Side-chain swaps in a minibinder against a DUF4265 domain-containing protein

The target was a DUF4265 domain-containing protein: MSSPDTGPPRPARDDPPPPGVGRRIKVWFRFVPREDWLPYDTEGLWATRLSADTARVDNVPFLQDGVAEGETVRFTTDADGVHWATGRVADSGNCTVRVLPVPDGPLGRDARAVHERFSPFGLGGEVFSADFPLVALTVPVGADFRAIKELLVRGRDEGWWHFEVSCATEAWREA

The starting design was a 66-residue minibinder: VNFAKLSPLEQEMYLIYLELRARGELPEAPRIRLSSSGSSSSDDEVLFPNGESAFQTAEERERRRQ

Predicted structure:
Amino acid sequence: MSSPDTGPPRPARDDPPPPGVGRRIKVWFRFVPREDWLPYDTEGLWATRLSADTARVDNVPFLQDGVAEGETVRFTTDADGVHWATGRVADSGNCTVRVLPVPDGPLGRDARAVHERFSPFGLGGEVFSADFPLVALTVPVGADFRAIKELLVRGRDEGWWHFEVSCATEAWREA
Amino acid sequence: VNFAKLSPLEQEMYLIYLELRARGELPEAPRIRLSSSGSSSSDDEVLFPNGESAFQTAEERERRRQ
Repeated sequence: MSSPDTGPPRPARDDPPPPGVGRRIKVWFRFVPREDWLPYDTEGLWATRLSADTARVDNVPFLQDGVAEGETVRFTTDADGVHWATGRVADSGNCTVRVLPVPDGPLGRDARAVHERFSPFGLGGEVFSADFPLVALTVPVGADFRAIKELLVRGRDEGWWHFEVSCATEAWREA
Repeated sequence: VNFAKLSPLEQEMYLIYLELRARGELPEAPRIRLSSSGSSSSDDEVLFPNGESAFQTAEERERRRQ
């Protein structure tokens, strides 16, 4: 039996991908609090590192406007190893909506009840904390924007919740 | 704070914040819950555990740098 697998030497292989590509990292976003009502001026989001200075956002922003889950951001790393977002590289097509139930409204202070209202759309979401029922929803690019907008507006008008669209695409605005 | 310039959502958030502050329970910014996908079948996931903060003040950040 011959040994036909004695092929040529493997060509010199490029170095492996930079360490940390594919790893979960934390990226910090700076913002100016409106009217200084909260003391915080940064928000940390989990992300998947895509390169030495880019990452894909993996969780939904609560306070940072103009960013949605799934977006690719560029970042710098300071002397302490902290990653700071410097801008978006690519839009995801996703939108971010923040919803807060009216405390004396039909849903009370029940963030899970808010999230369940969007179950027909299968939206991912997060809650700020157990005692602060702010819900942040990711509205993915393929979602029924018109139906979601109609539900949001109806809930606002019927006294169920307040809402804001913190990251909107042109497709969202046109629907 | 100029309350009248806040949006309705922000006004309600501010009232909740004041309520928590008055009880000595300032909002813990590091707690973020995933409500459904990809988590274990038990409880919601805390995304910033062990006293980590998902939010910082300028003063706190400057202190850590020094």

All structures and binding changes here were computed rather than measured, with each outcome reflecting how a structure prediction model rated that variant's interface.

The first variant, R65H, was predicted to be harmless. In the binder's second helix, arginine and histidine alike only grazed target D80, so there was probably little to lose. The starting design remained the incumbent, our best so far.

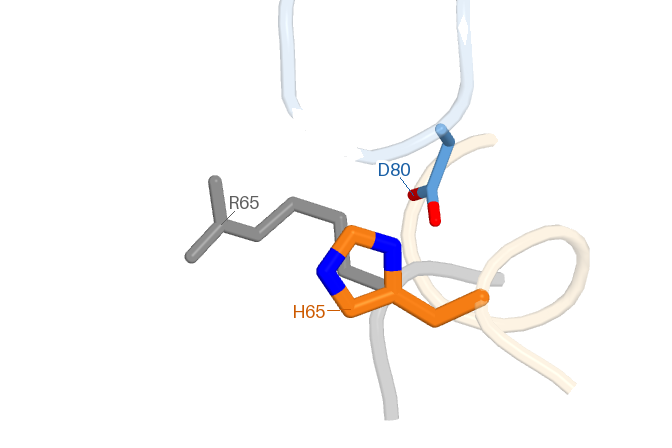
R65H beside target D80, with the old side chain gray, the new one orange and the target blue. The close-ups each come from a single predicted structure, whose polar contacts are dashed; only those that persist from model to model count as bonds in the text.

D44E left predicted binding about the same. This binder loop position formed a salt bridge with target R112, and the longer glutamate preserved both the charge and the bridge.

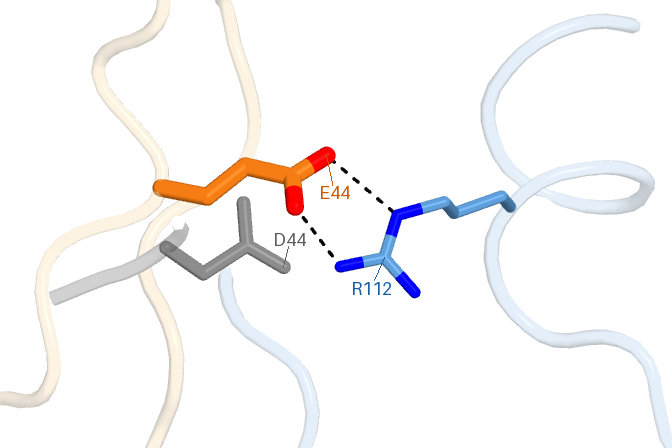
D44E with target R112.

V1L/F55N tied with the incumbent in silico. At the binder's tip, leucine added target E35 to an existing contact with W37. Binder loop residue F55 had nestled against target Y40, E43, F62, L63 and F128, a largely hydrophobic patch where polar asparagine found no steady partner. The binder also shifted, and the contacts don't explain why so little was lost.

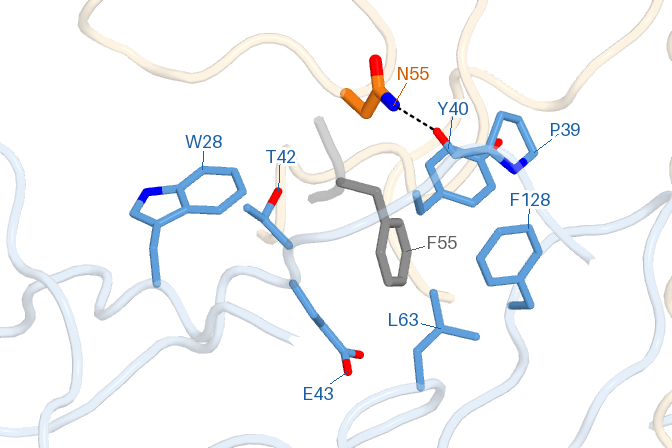
F55N with target residues including Y40, E43, L63 and F128.

For P27D/D44L, the prediction was neutral. These loop swaps gave up a backbone hydrogen bond to target Y40 and the bridge to R112. A new salt bridge from binder R33 to target E69 may have compensated.

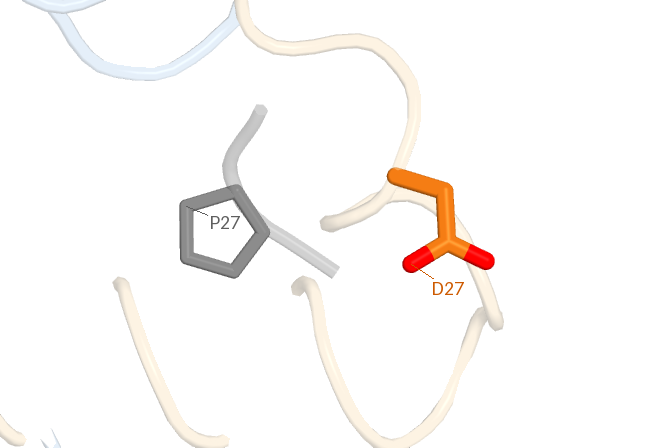
P27D, with the old binder laid onto the new pose.

L34N/D44E/F55A/A58N was predicted to be harmless. The binder shifted, and none of the new side chains held a steady contact, leaving target R112 and the hydrophobic patch without their former partners. The contacts offer no clear reason for the tie.

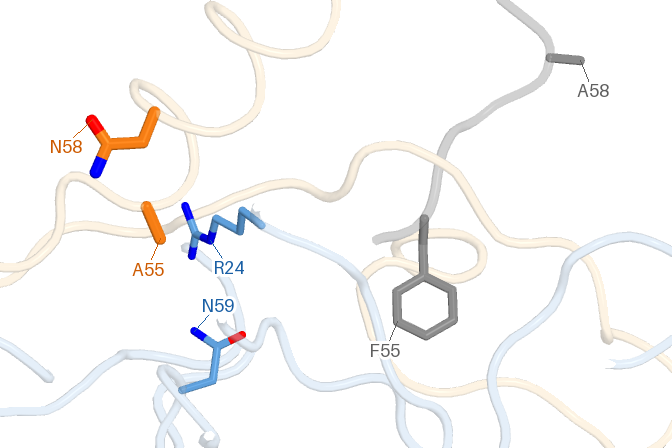
F55A and A58N with target R24 and N59, the old binder laid onto the new pose.

L6W/I16W made no real difference to predicted binding. Just before the first helix, binder W6 lay against target R34, D36 and W37. Within that helix, W16 kept target L100 and F132 and also reached R109 and P133. There seemed to be room for bulk but no reward, so the starting design stayed.

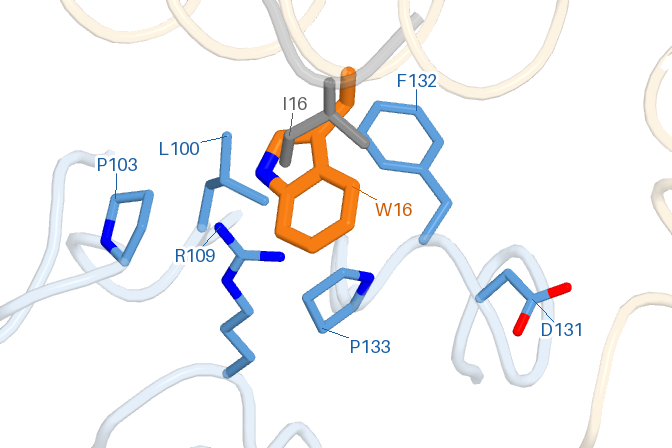
I16W with target residues including L100, R109, F132 and P133.

S53F outperformed the incumbent in silico and replaced it. The loop serine had only brushed target W28, whereas phenylalanine came with a backbone hydrogen bond to target K26. Since that bond did not involve the ring, the benefit may have come from how the loop settled.

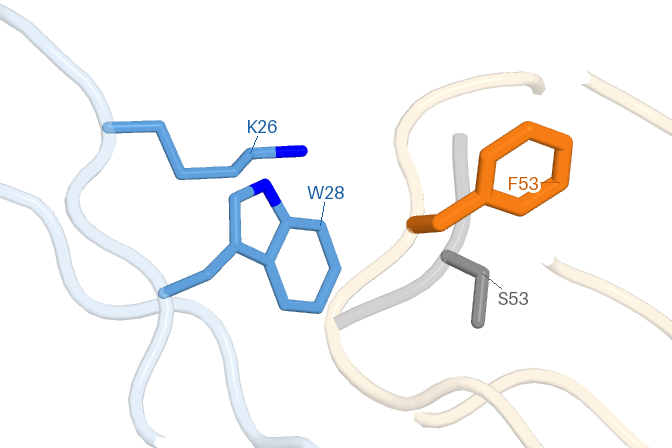
S53F with target K26 and W28.

L9T/E10V/F53I/F55I was predicted to weaken binding. In the first helix, the smaller T9 lost target R98 and L100, while V10 removed a charge repulsion with target E164 and touched W37. In the loop, I53 kept the bond to target K26, but I55 lost target E43. Thinner packing is a plausible cause, though no single swap can be blamed.

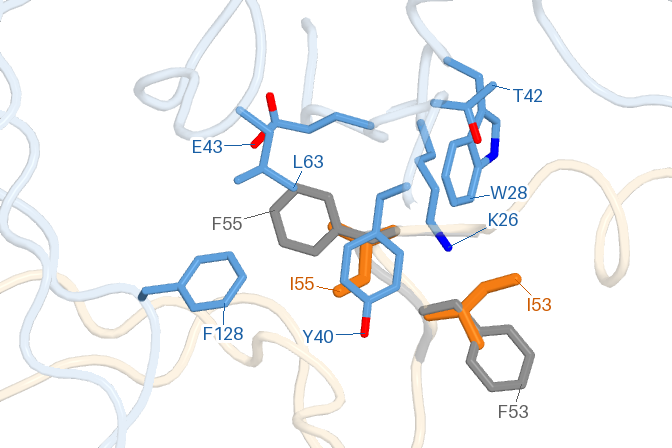
F55I and F53I with target residues including K26, W28, Y40 and F128.

A54Y underperformed in silico. Both residues made the same backbone hydrogen bond with target G44, so the ring added no contact. Binder A29 and P30 lost target F128 and S129, suggesting that the bulk disturbed the loop elsewhere.

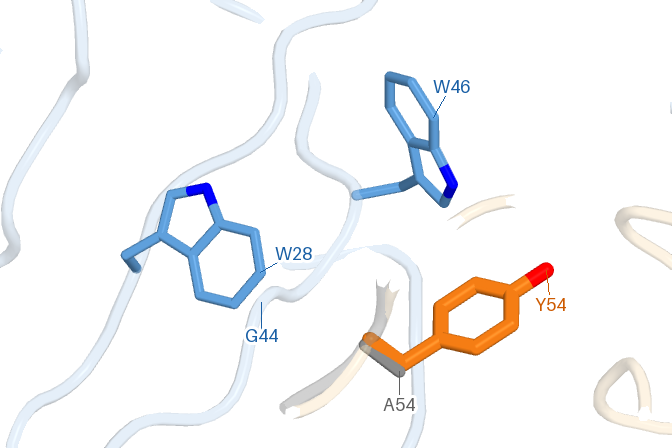
A54Y with target W28, G44 and W46.

D44S/E60Q was predicted to be helpful and joined F53 in a new incumbent. Serine gave up the bridge to target R112, and second-helix position 60 lost a faint contact with target Y40. Elsewhere, binder R23 gained a salt bridge to target D131. Shedding negative charge may have suited this acidic target, but the local contacts don't explain the gain.

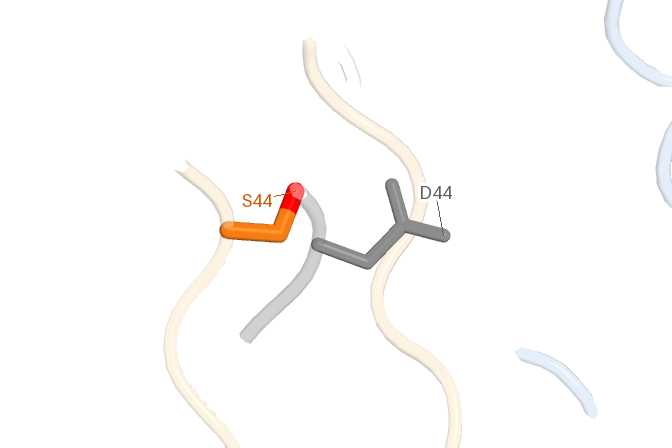
D44S, with the old binder laid onto the new pose.

The reversal S44D was predicted to be very harmful, even though it restored the bridge to target R112. Serine therefore mattered in this background, with binder F53 and Q60 present. Binder L34 came away from target G125 and E126, so the bridge may have cost packing elsewhere in the loop.

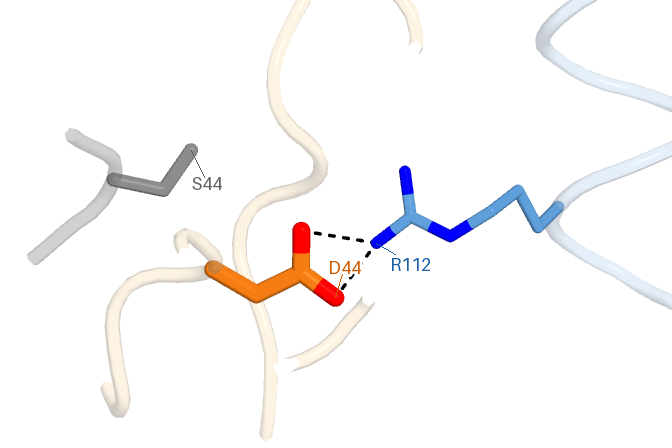
S44D with target R112.

P30V/A54D/F55V/Q56M fell far below the incumbent in silico. Among these loop swaps, V30 traded target F62 and E126 for S129 and a backbone bond to F128, and V55 also lost F62. Binder D54 added a salt bridge to target K26, while M56 kept the backbone pairing with target D41 and T42. Uncovering F62 or losing proline's stiffness may have hurt.

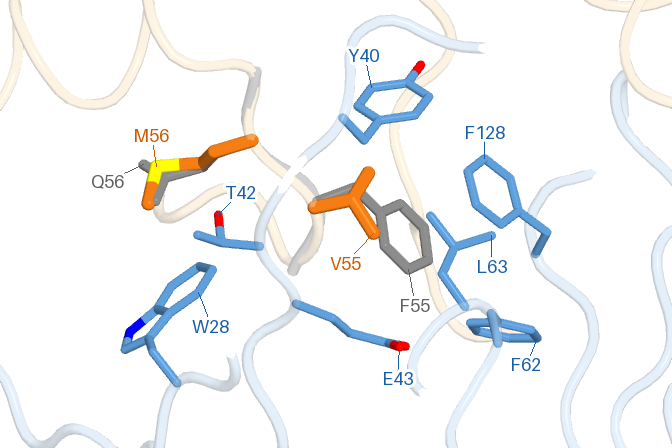
F55V and Q56M with target residues including W28, T42, F62 and F128.

F53S/F55V was predicted to be harmless, and the incumbent stayed. Serine surrendered the backbone bond to target K26, and valine held the hydrophobic patch except for F62. Gains elsewhere, including a hydrogen bond from binder E12 to target H162, may have balanced the losses.

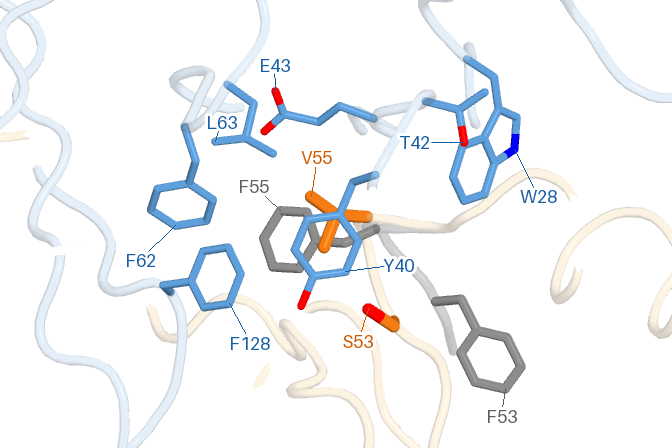
F55V and F53S with target residues including W28, Y40, F62 and L63.

With E10I/L20W, predicted binding weakened sharply. Both swaps were in the first helix. Isoleucine rested against target R34 and W37, relieving the repulsion with E164 but offering arginine no opposite charge. Tryptophan kept target D131 and lost F132, and binder R23 lost its bridge to D131. Either the missing acid or the large ring could have been responsible.

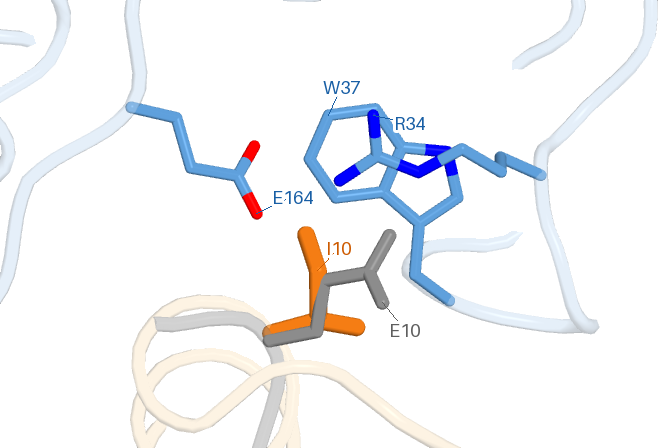
E10I with target R34, W37 and E164.

F55V alone underperformed by a wide margin in silico. Valine again fell short of target F62, and binder P30 lost that residue too. The same swap had been tolerated alongside F53S despite those same losses, so its cost apparently depended on binder position 53.

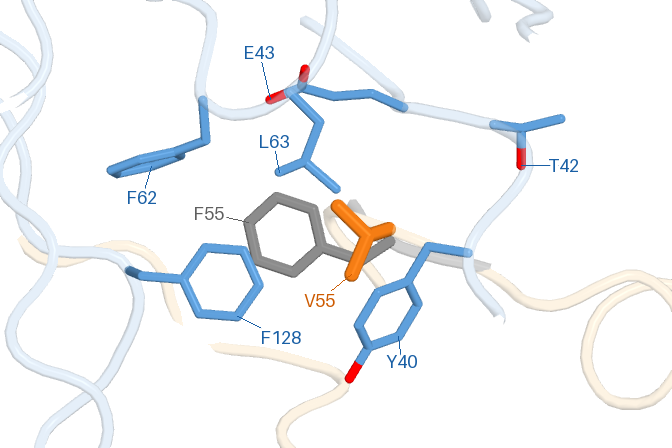
F55V with target Y40, T42, E43, F62, L63 and F128.

L20F/S44D/F53S/F55V was predicted to strengthen binding and became the incumbent. Binder F20 kept target D131 but lost F132, D44 regained target R112, S53 released target K26, and V55 lost target F62. These contacts hardly explain a gain, especially as S44D and F55V had each done badly alone. The loop may have found a better overall fit, in which binder R31 covered target F62 and bridged to E43 and E126. L20F was never tried alone, so the credit belongs to the combination.

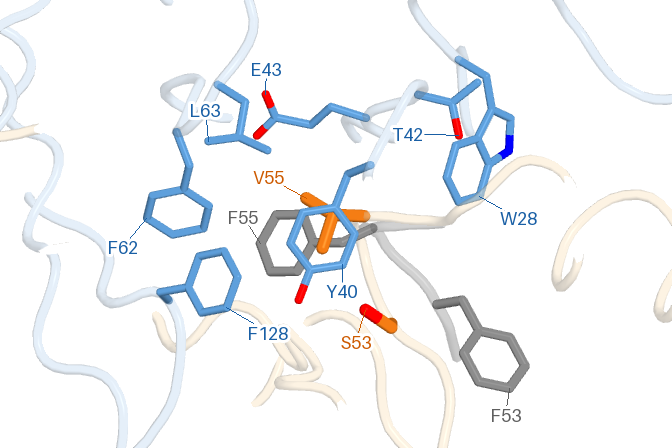
F55V and F53S with target residues including W28, E43, F62 and F128.

E12D/F48N/A54D/Q56M matched the incumbent in silico and was not kept. The shorter binder D12 lost target L100 but still bonded to H162. Binder N48 exchanged broad aromatic packing for a hydrogen bond to target W46. Binder D54 took over the bridge to target K26 from binder E52, and M56 preserved the backbone pairing, so the trades may have evened out.

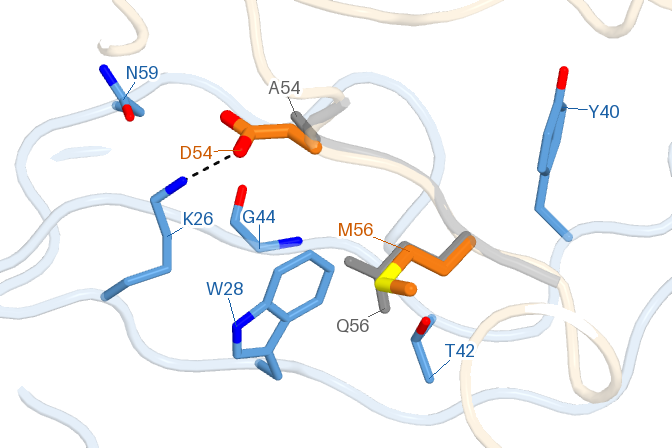
Q56M and A54D with target residues including K26, W28, T42 and G44.

The best design overall thus came from the L20F/S44D/F53S/F55V variant. With positions 44 and 53 restored, it differed from the start only by L20F/F55V/E60Q, yet it far outperformed the start in silico, and its interface was predicted with confidence.

Its sequence was: VNFAKLSPLEQEMYLIYLEFRARGELPEAPRIRLSSSGSSSSDDEVLFPNGESAVQTAEQRERRRQ

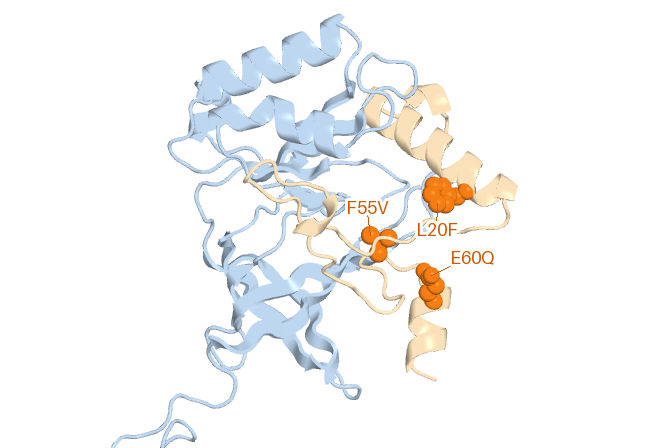
The final complex, with the target pale blue, the binder pale orange and side chains that differ from the start as orange spheres.

So what does this target want from a binder? The predictions favored a first helix with a hydrophobic face: binder L9, M13, Y14, I16 and Y17 lay against target W37, L38, P39, L100, F132 and L134. Flanking acids at binder 10, 12 and 19 met target R34, H162 and R109, respectively. None of these positions was changed alone, so their individual needs remain inferences.

In the long loop, the favored design paired the backbone of binder 31, 32 and 34 with target F128, V127 and G125, and that of binder 54 and 56 with target G44, D41 and T42. It placed arginine at 31 against the target's acids, a small alanine at 54, and a hydrophobic residue at 55, although shifted poses managed without one. Positions 44, 53 and 55 were best chosen together: with Q60 present, F53 fared well with S44 and F55, while S53 accommodated V55 and, alongside F20, D44.

The predictions argued against tyrosine at 54, valine at 55 together with F53, and the combinations that made position 10 hydrophobic. They also cautioned against trusting a salt bridge for its own sake, since the one to target R112 appeared both in a large predicted loss and in the best design.